The starting design is a 68-residue minibinder against an HK97 gp10 family phage protein from Cellulosilyticum.

Target: MSDITVIINGAVADEIDKMLEHKIERVGQFAENKAKENMQGHNRSGILRASISHDVNDLTTTVGTDVEYAVPFHEGHGSFSGVPFLRDAVYNHVSEIINILKG

Starting design: MTRSEEFLEALREAYAEGSEDAARAALRSYLRKLRVLAAFRYEGNRPVMVLSLDEEDEPEEPYVLPVQ

The two are predicted to dock like this:
């Protein structure tokens, strides 16, 4: 049983790039989904949760939001200790992210 | 040499031998060694979590939170 088909020719570098793009895209989508899940029970308007998105550029994915109050909500302010929904999306799911890279 | 370059070299060697098993082994070994470097930072006023595939051969922790 074969899990992977390997194309060995003059386009090998292109196939590696495509494979890595697919993996990093899956990682980005996974982290976005987890960040949105971390917002359950904390997002009264839905605007912050809906604004969470990811981008992929080369071998890098960026998960974030541009809603004005996201920073004080994530980091805390005054007596509010914050909800680190972006950091937790990654740190609480390290093994799952690694499995995406391996699979 | 990056991990991608090492993998391509191993893959070319497997192809020269006509060995599909060696090619699969090279790919499996490469995928097992991939790491993600993670950093939290601000891009302007925008908080972001940045995840990059690690192609360096030097050891690093898979996830690193930045101090802004």
């Amino acid at each position: 049983m074969s899990d992977i088909t390997v194309i060995i020719n003059g386009a090998v570098a292109d196939e590696i790039d495509k494979m890595l793009e697919h993996k990093i895209e899956r990682v980005g989508q996974f982290a976005e989904n987890k960040a949105k899940e971390n917002m359950q029970g904390h997002n009264r308007s839905g605007i912050l949760r809906a604004s969470i998105s990811h981008d992929v550029n080369d071998l890098t994915t960026t998960v974030g939001t541009d809603v004005e109050y996201a920073v004080p909500f994530h980091e805390g302010h005054g007596s509010f200790s914050g909800v680190p929904f972006l950091r937790d999306a990654v740190y609480n799911h390290v093994s799952e992210i690694i499995n995406i890279l391996k699979g | 040499m990056t991990r991608s370059e090492e993998f391509l070299e191993a893959l070319r060697e497997a192809y020269a031998e006509g060995s599909e098993d060696a090619a699969r082994a090279a790919l499996r070994s490469y995928l097992r060694k991939l790491r993600v470097l993670a950093a939290f930072r601000y891009e302007g006023n925008r908080p972001v979590m940045v995840l990059s595939l690690d192609e360096e051969d030097e050891p690093e922790e898979p996830y690193v939170l930045p101090v802004q």

The binder's second strand pairs with the target's strand edge, with backbone hydrogen bonds from binder M49, L51 and L53 to target V63, T61 and L59. Its two helices lie along the target helix spanning I8 to K23, while its first strand reaches target V71, H74 and L101. Every structure and outcome here is a computed prediction, untested by experiment. Replacements always refer to the binder.

## Candidate 1

Q: Is the L8A variant predicted to bind the target worse?

A: No, better. In the first helix, L8 has no lasting target contact, whereas A8 nestles against target V12 and A13. Binder S4 also gains a hydrogen bond to target D17. The smaller side chain may let the helices settle together. This becomes the current lead.

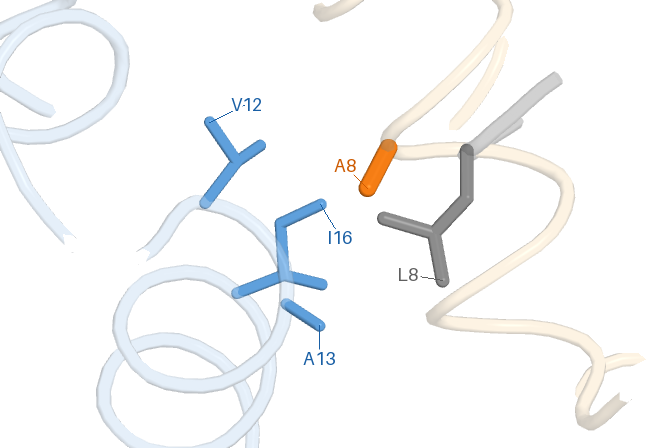
L8A near target V12, A13 and I16, with the old side chain gray, the new one orange and the target blue. Each close-up shows one of several predicted models, with close polar atoms joined by dashes; a bond that most other predictions lack is treated as absent in the text.

## Candidate 2

Q: Is predicted binding diminished in the Y42F, E55P variant?

A: Yes, greatly, and no reliable pose emerges. First-strand Y42 loses the hydroxyl that bonds to target E75. Second-strand E55 only grazes the target, but proline there could distort the backbone. Neither replacement is tested alone.

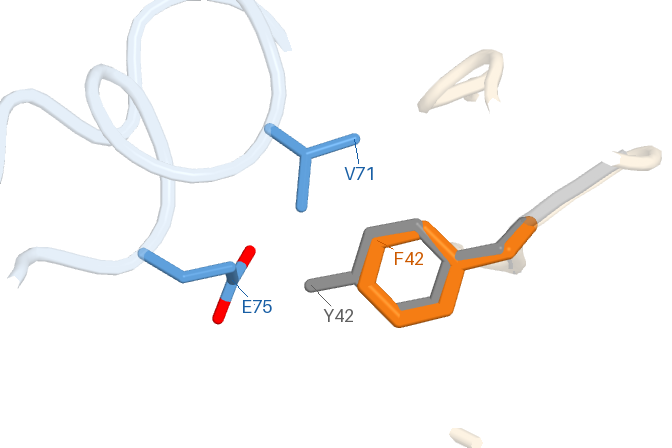
Y42F beside target V71 and E75.

## Candidate 3

Q: Predicted gain, loss or no change from V48L, M49T and V50Q?

A: A large loss, with no dependable placement. All three lie in the pairing strand, where V48 touches target T62, M49 reaches target V90 and Y91, and V50 makes little contact. Short, polar threonine may cover M49's greasy patch poorly.

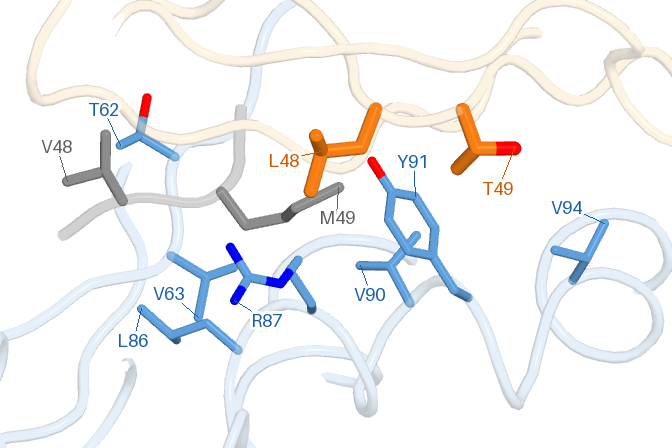
M49T and V48L overlaid on the lead's pose, near target T62, V63, V90 and Y91.

## Candidate 4

Q: Would swapping the current lead for the A23K, P47R variant improve predicted binding?

A: No, a major setback that leaves the pose uncertain. Second-helix A23 touches target I4, and second-strand P47 fits among target T65, A70, V71 and L86. Long, charged side chains plausibly suit neither largely nonpolar spot.

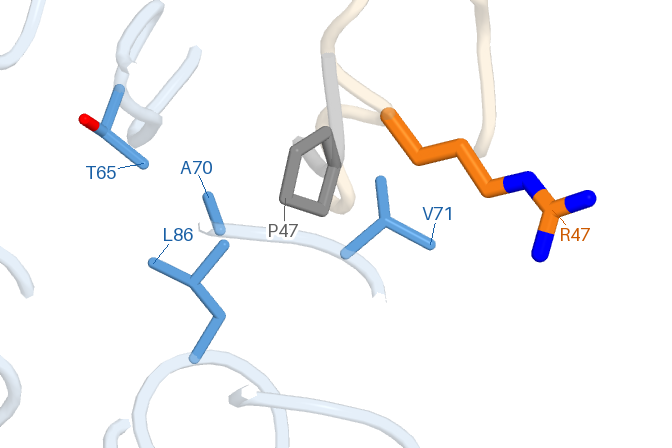
P47R overlaid on the lead's pose, among target T65, A70, V71 and L86.

## Candidate 5

Q: Is the S4D, F40L, E55V variant expected to bind worse?

A: Yes, far worse, without a trustworthy pose. Aspartate puts a negative charge where first-helix S4 bonds to acidic target D17. Leucine removes the first-strand ring lying against target H74, L86 and R87. Either could hurt, as could changing peripheral E55.

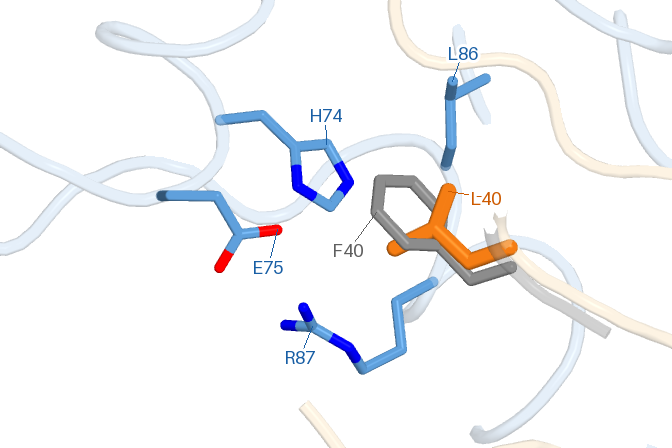
F40L beside target H74, E75, L86 and R87.

## Candidate 6

Q: Is modelled binding diminished in the L34N, P62A variant?

A: Yes, sharply, and its position on the target is unresolved. First-strand L34 meets target L20, and loop residue P62 meets target I98. Making one polar and the other more flexible may weaken both hydrophobic contacts.

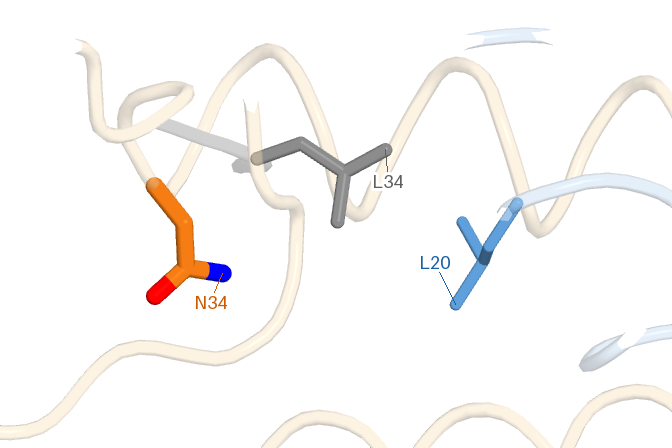
L34N overlaid on the lead's pose, beside target L20.

## Candidate 7

Q: Gain, loss or no change in the prediction from V36A and R46Y?

A: Loss. In the first strand, alanine scarcely reaches target L101, which V36 covers. In the second, tyrosine touches target D66 and V67 but gives up R46's hydrogen bond to the target T65 backbone, along with a positive charge beside an acid.

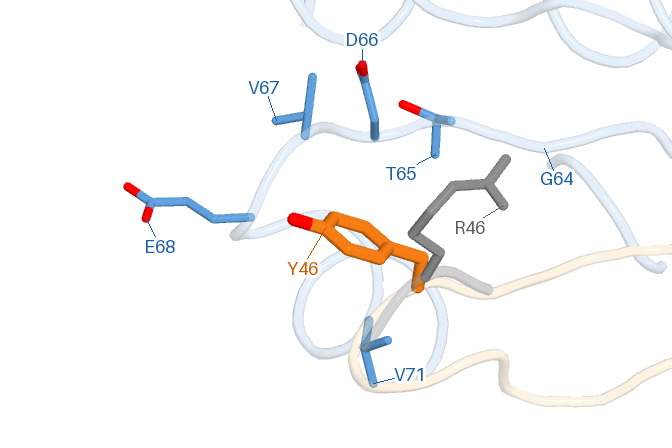
R46Y near target T65, D66 and V67.

## Candidate 8

Q: Would trading the current lead for the L53A variant improve predicted binding?

A: No, a severe setback, with no credible pose. Second-strand L53 fills a hydrophobic pocket formed by target L20, I24, L59 and L101. Alanine can make the same backbone bonds, so the missing side-chain bulk is the likely cause.

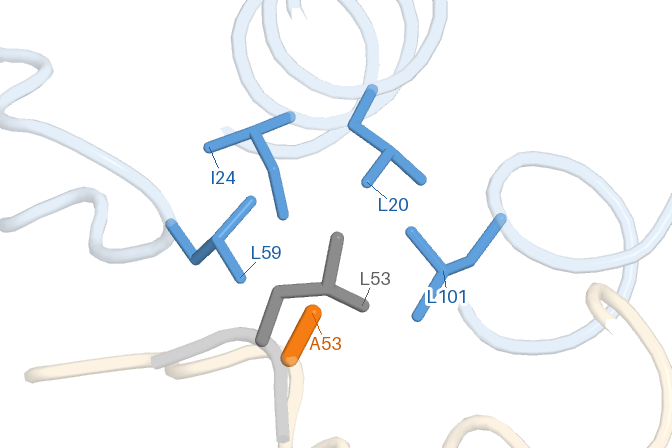
L53A among target L20, I24, L59 and L101.

## Candidate 9

Q: Is the L27Q, Y63M variant predicted to bind worse?

A: No, better. In the second helix, Q27 keeps leucine's contact with target M19 but loses target I4. Loop position 63 has no persistent contact before or after. The first helix's contacts rearrange, with binder R12 bonding to target N9 and binder S4 and A8 letting go. These changes do not clearly explain the gain. Both replacements enter the current lead.

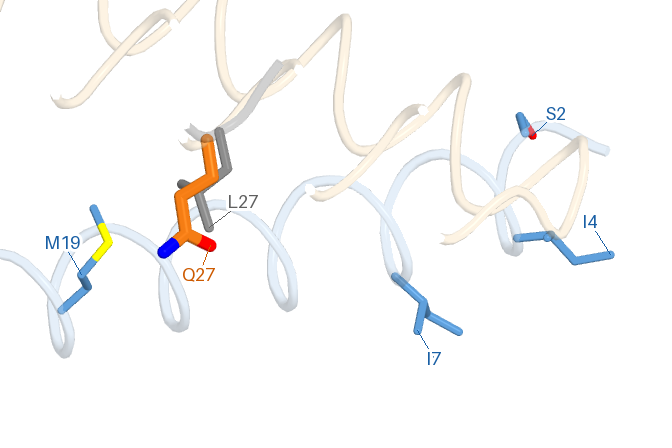
L27Q near target S2, I4, I7 and M19.

## Candidate 10

Q: Is computed binding diminished in the L53N variant?

A: Yes, drastically, and again no pose is reliable. Asparagine is nearer leucine's size than alanine is, but brings a polar amide to the greasy pocket around target I24 and L101. Position 53 appears to need both bulk and hydrophobicity.

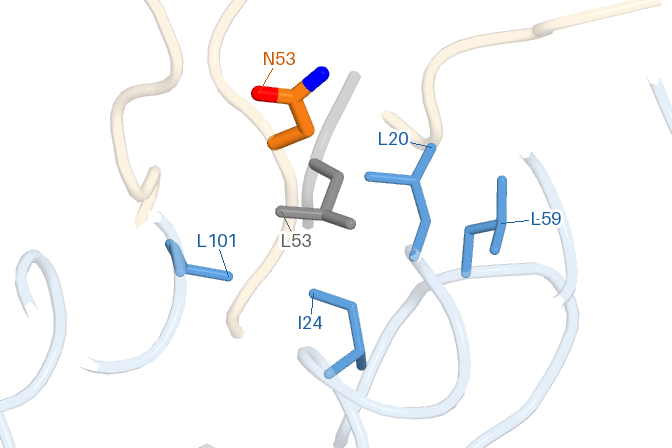
L53N among target L20, I24, L59 and L101.

## Candidate 11

Q: Predicted gain, loss or no change from L34M and L51H?

A: A heavy loss, with the binder's placement in doubt. L34 touches target L20 and L101, and methionine stays nonpolar. L51, in the pairing strand, lies against target T61 and V90, where a polar ring seems the likelier misfit, though the effects are not separated.

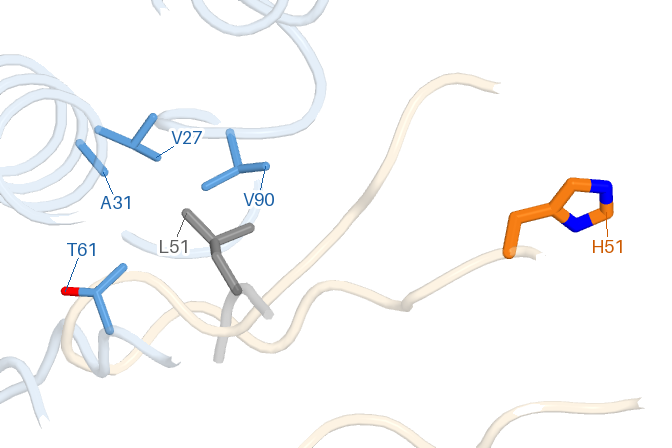
L51H overlaid on the lead's pose, near target V27, A31, T61 and V90.

## Candidate 12

Q: Would the F7I, L31Q, M49R variant improve on the current lead's predicted binding?

A: No, a large setback, without a convincing pose. Helical residues F7 and L31 flank target M19, also touching target I16 and K23 respectively. Shrinking one and making the other polar may loosen that cover, while R49 brings charge toward target V90.

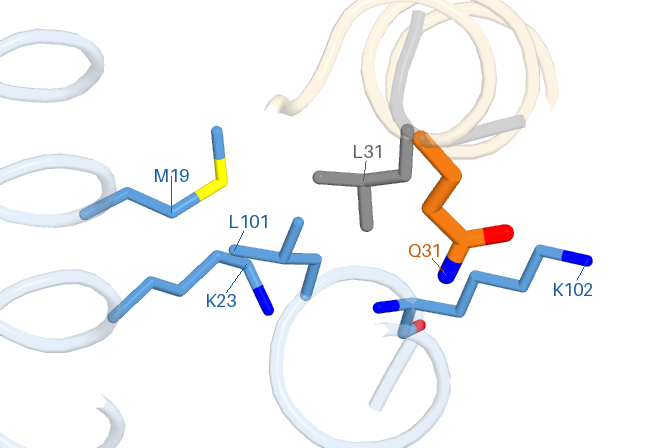
L31Q overlaid on the lead's pose, near target M19, K23, L101 and K102.

## Candidate 13

Q: Is the Y42F, V48R, V50S variant expected to bind worse?

A: No, better. R48 keeps valine's contact with target T62, adding a salt bridge to target D66 and a hydrogen bond to the target T65 backbone. S50 turns a glancing contact into a hydrogen bond with target T62. This face of the strand seems to suit polar partners. F42 still touches target V71 and E75, so the hydroxyl removed in candidate 2 is dispensable here. All three join the current lead.

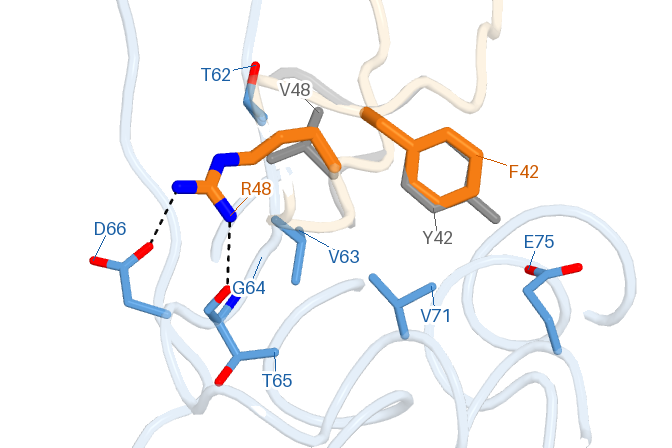
V48R and Y42F near target T62, T65, D66, V71 and E75.

## Candidate 14

Q: Is predicted binding diminished in the M49V, S50N, S52Q variant?

A: Yes, diminished. Along the pairing strand, V49 keeps its backbone bond but no longer reaches target Y91. N50 preserves the hydrogen bond to target T62, while Q52 loses serine's bond to target T60. Either loss could contribute.

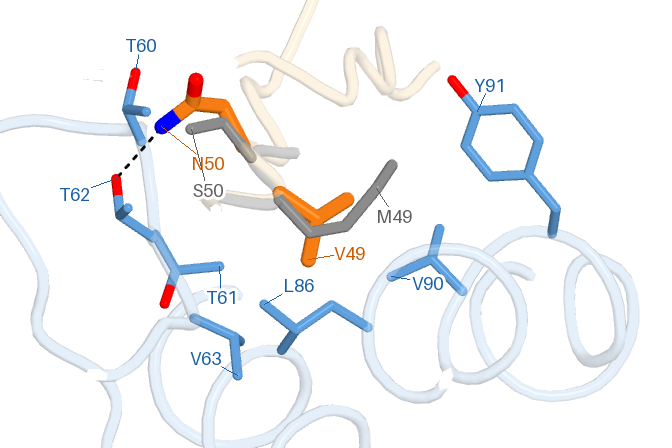
M49V and S50N near target T60, T62, V63, L86, V90 and Y91.

## Candidate 15

Q: Computed gain, loss or no change from Y30F and M49F?

A: Loss. Second-helix F30 retains tyrosine's contacts with target M19 and L20 and adds target I16. F49 retains methionine's contacts and adds target R87. The contacts do not account for the decline.

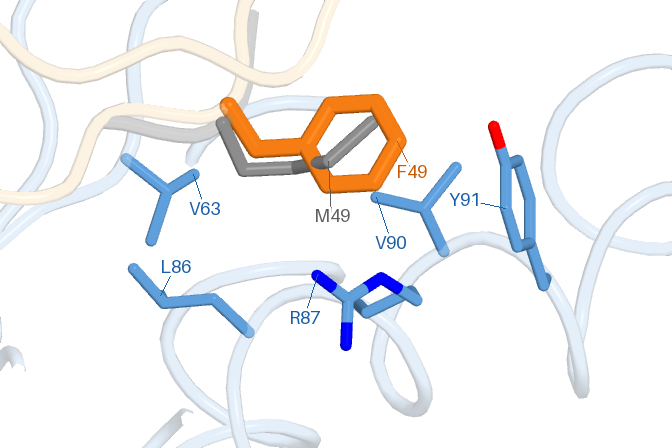
M49F among target V63, L86, R87, V90 and Y91.

## Candidate 16

Q: Would swapping the current lead for the Y30R, R46F, M49W variant improve predicted binding?

A: No, a major setback, and the pose shifts. R30 forms a salt bridge with target D17 but abandons target M19 and L20. F46 removes the positive charge beside target D66. W49 leaves target Y91 and reaches target V27, A31 and I97, so its bulk may contribute to the shift.

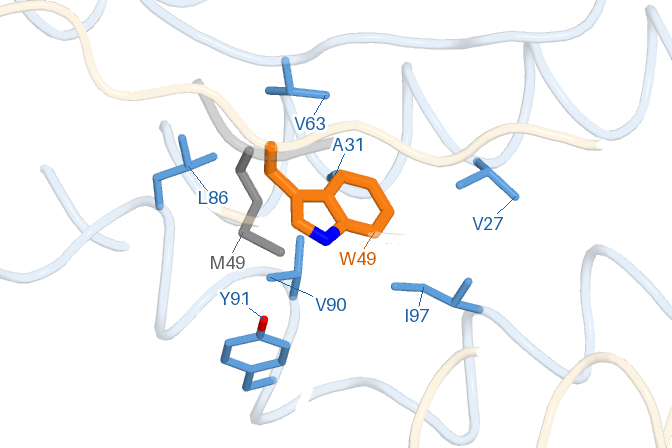
M49W among target V27, A31, V63, L86, V90, Y91 and I97.

## Candidate 17

Q: Is the M49F, P62N variant predicted to bind worse?

A: No, better. F49 again spans target L86, R87, V90 and Y91. In the loop, P62 no longer has a stable contact, whereas N62 touches target I98 and hydrogen-bonds to target K102. Since M49F also appears in candidate 15, the difference lies with its partner replacement, and its own contribution remains uncertain. Both enter the current lead.

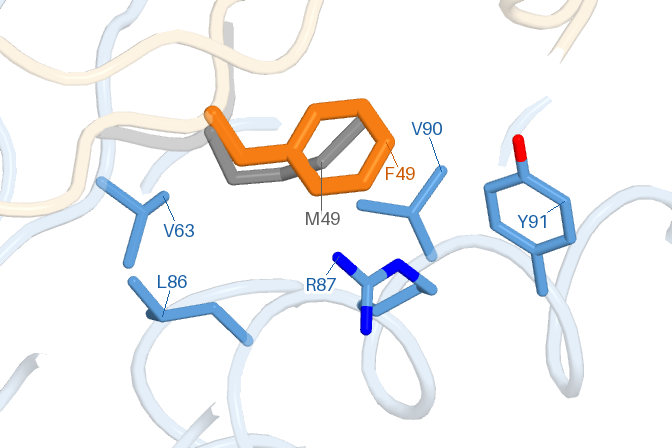
M49F beside target V63, L86, R87, V90 and Y91.

## Candidate 18

Q: Is modelled binding diminished in the A16E, A23G variant?

A: Yes, greatly. Neither helical position holds a target contact before or after, yet binder Y15 loses target V12 and E15, and binder Y30 loses target M19. The effect is presumably indirect, perhaps because glycine loosens the second helix.

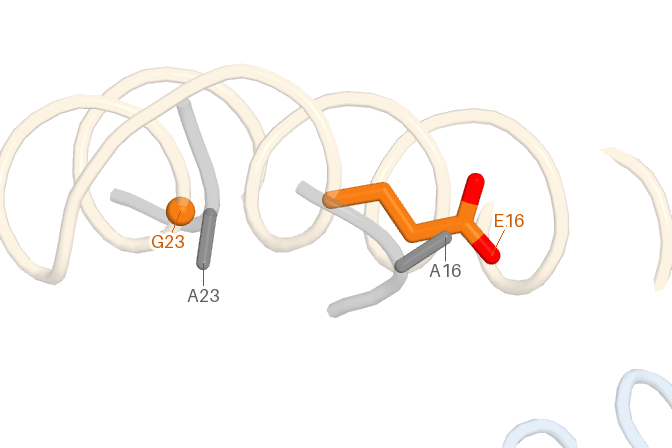
A16E and A23G, with no target residue near enough to draw.

## What the predictions favor

Candidate 17 is the best overall, carrying L8A, L27Q, Y42F, V48R, M49F, V50S, P62N and Y63M. It is predicted to bind far better than the start, with a confidently modelled interface.

Final design: MTRSEEFAEALREAYAEGSEDAARAAQRSYLRKLRVLAAFRFEGNRPRFSLSLDEEDEPEENMVLPVQ

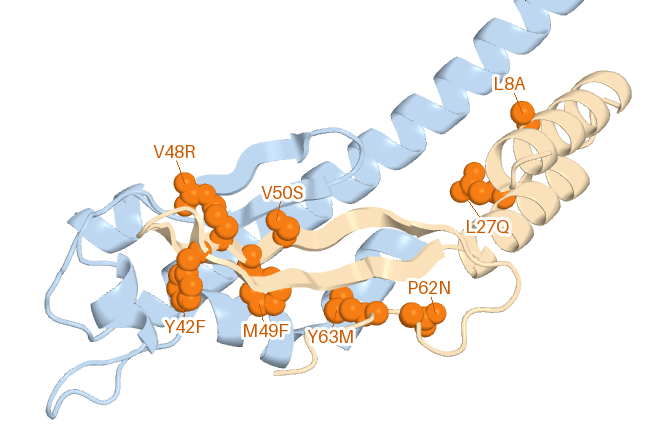
The final complex, with the target pale blue, the binder pale orange and changed side chains as orange spheres.

The predictions favor a binder strand paired with target L59 to V63, with two distinct faces. One is nonpolar: proline at 47, methionine or phenylalanine at 49, and leucines at 51 and 53, with L53 the best-supported requirement. The other is polar: arginines at 46 and 48 beside target D66, and serines at 50 and 52 bonding to target T62 and T60.

Around that strand, they favor hydrophobic cover from binder F7, Y30, L31, L34, V36 and F40, small alanines at 8 and 23, and asparagine at 62 for target K102. They disfavor a small or polar residue at 53. More tentatively, because these replacements come in groups, they disfavor polar residues on the strand's greasy face, tryptophan at 49, proline at 55 and glycine at 23.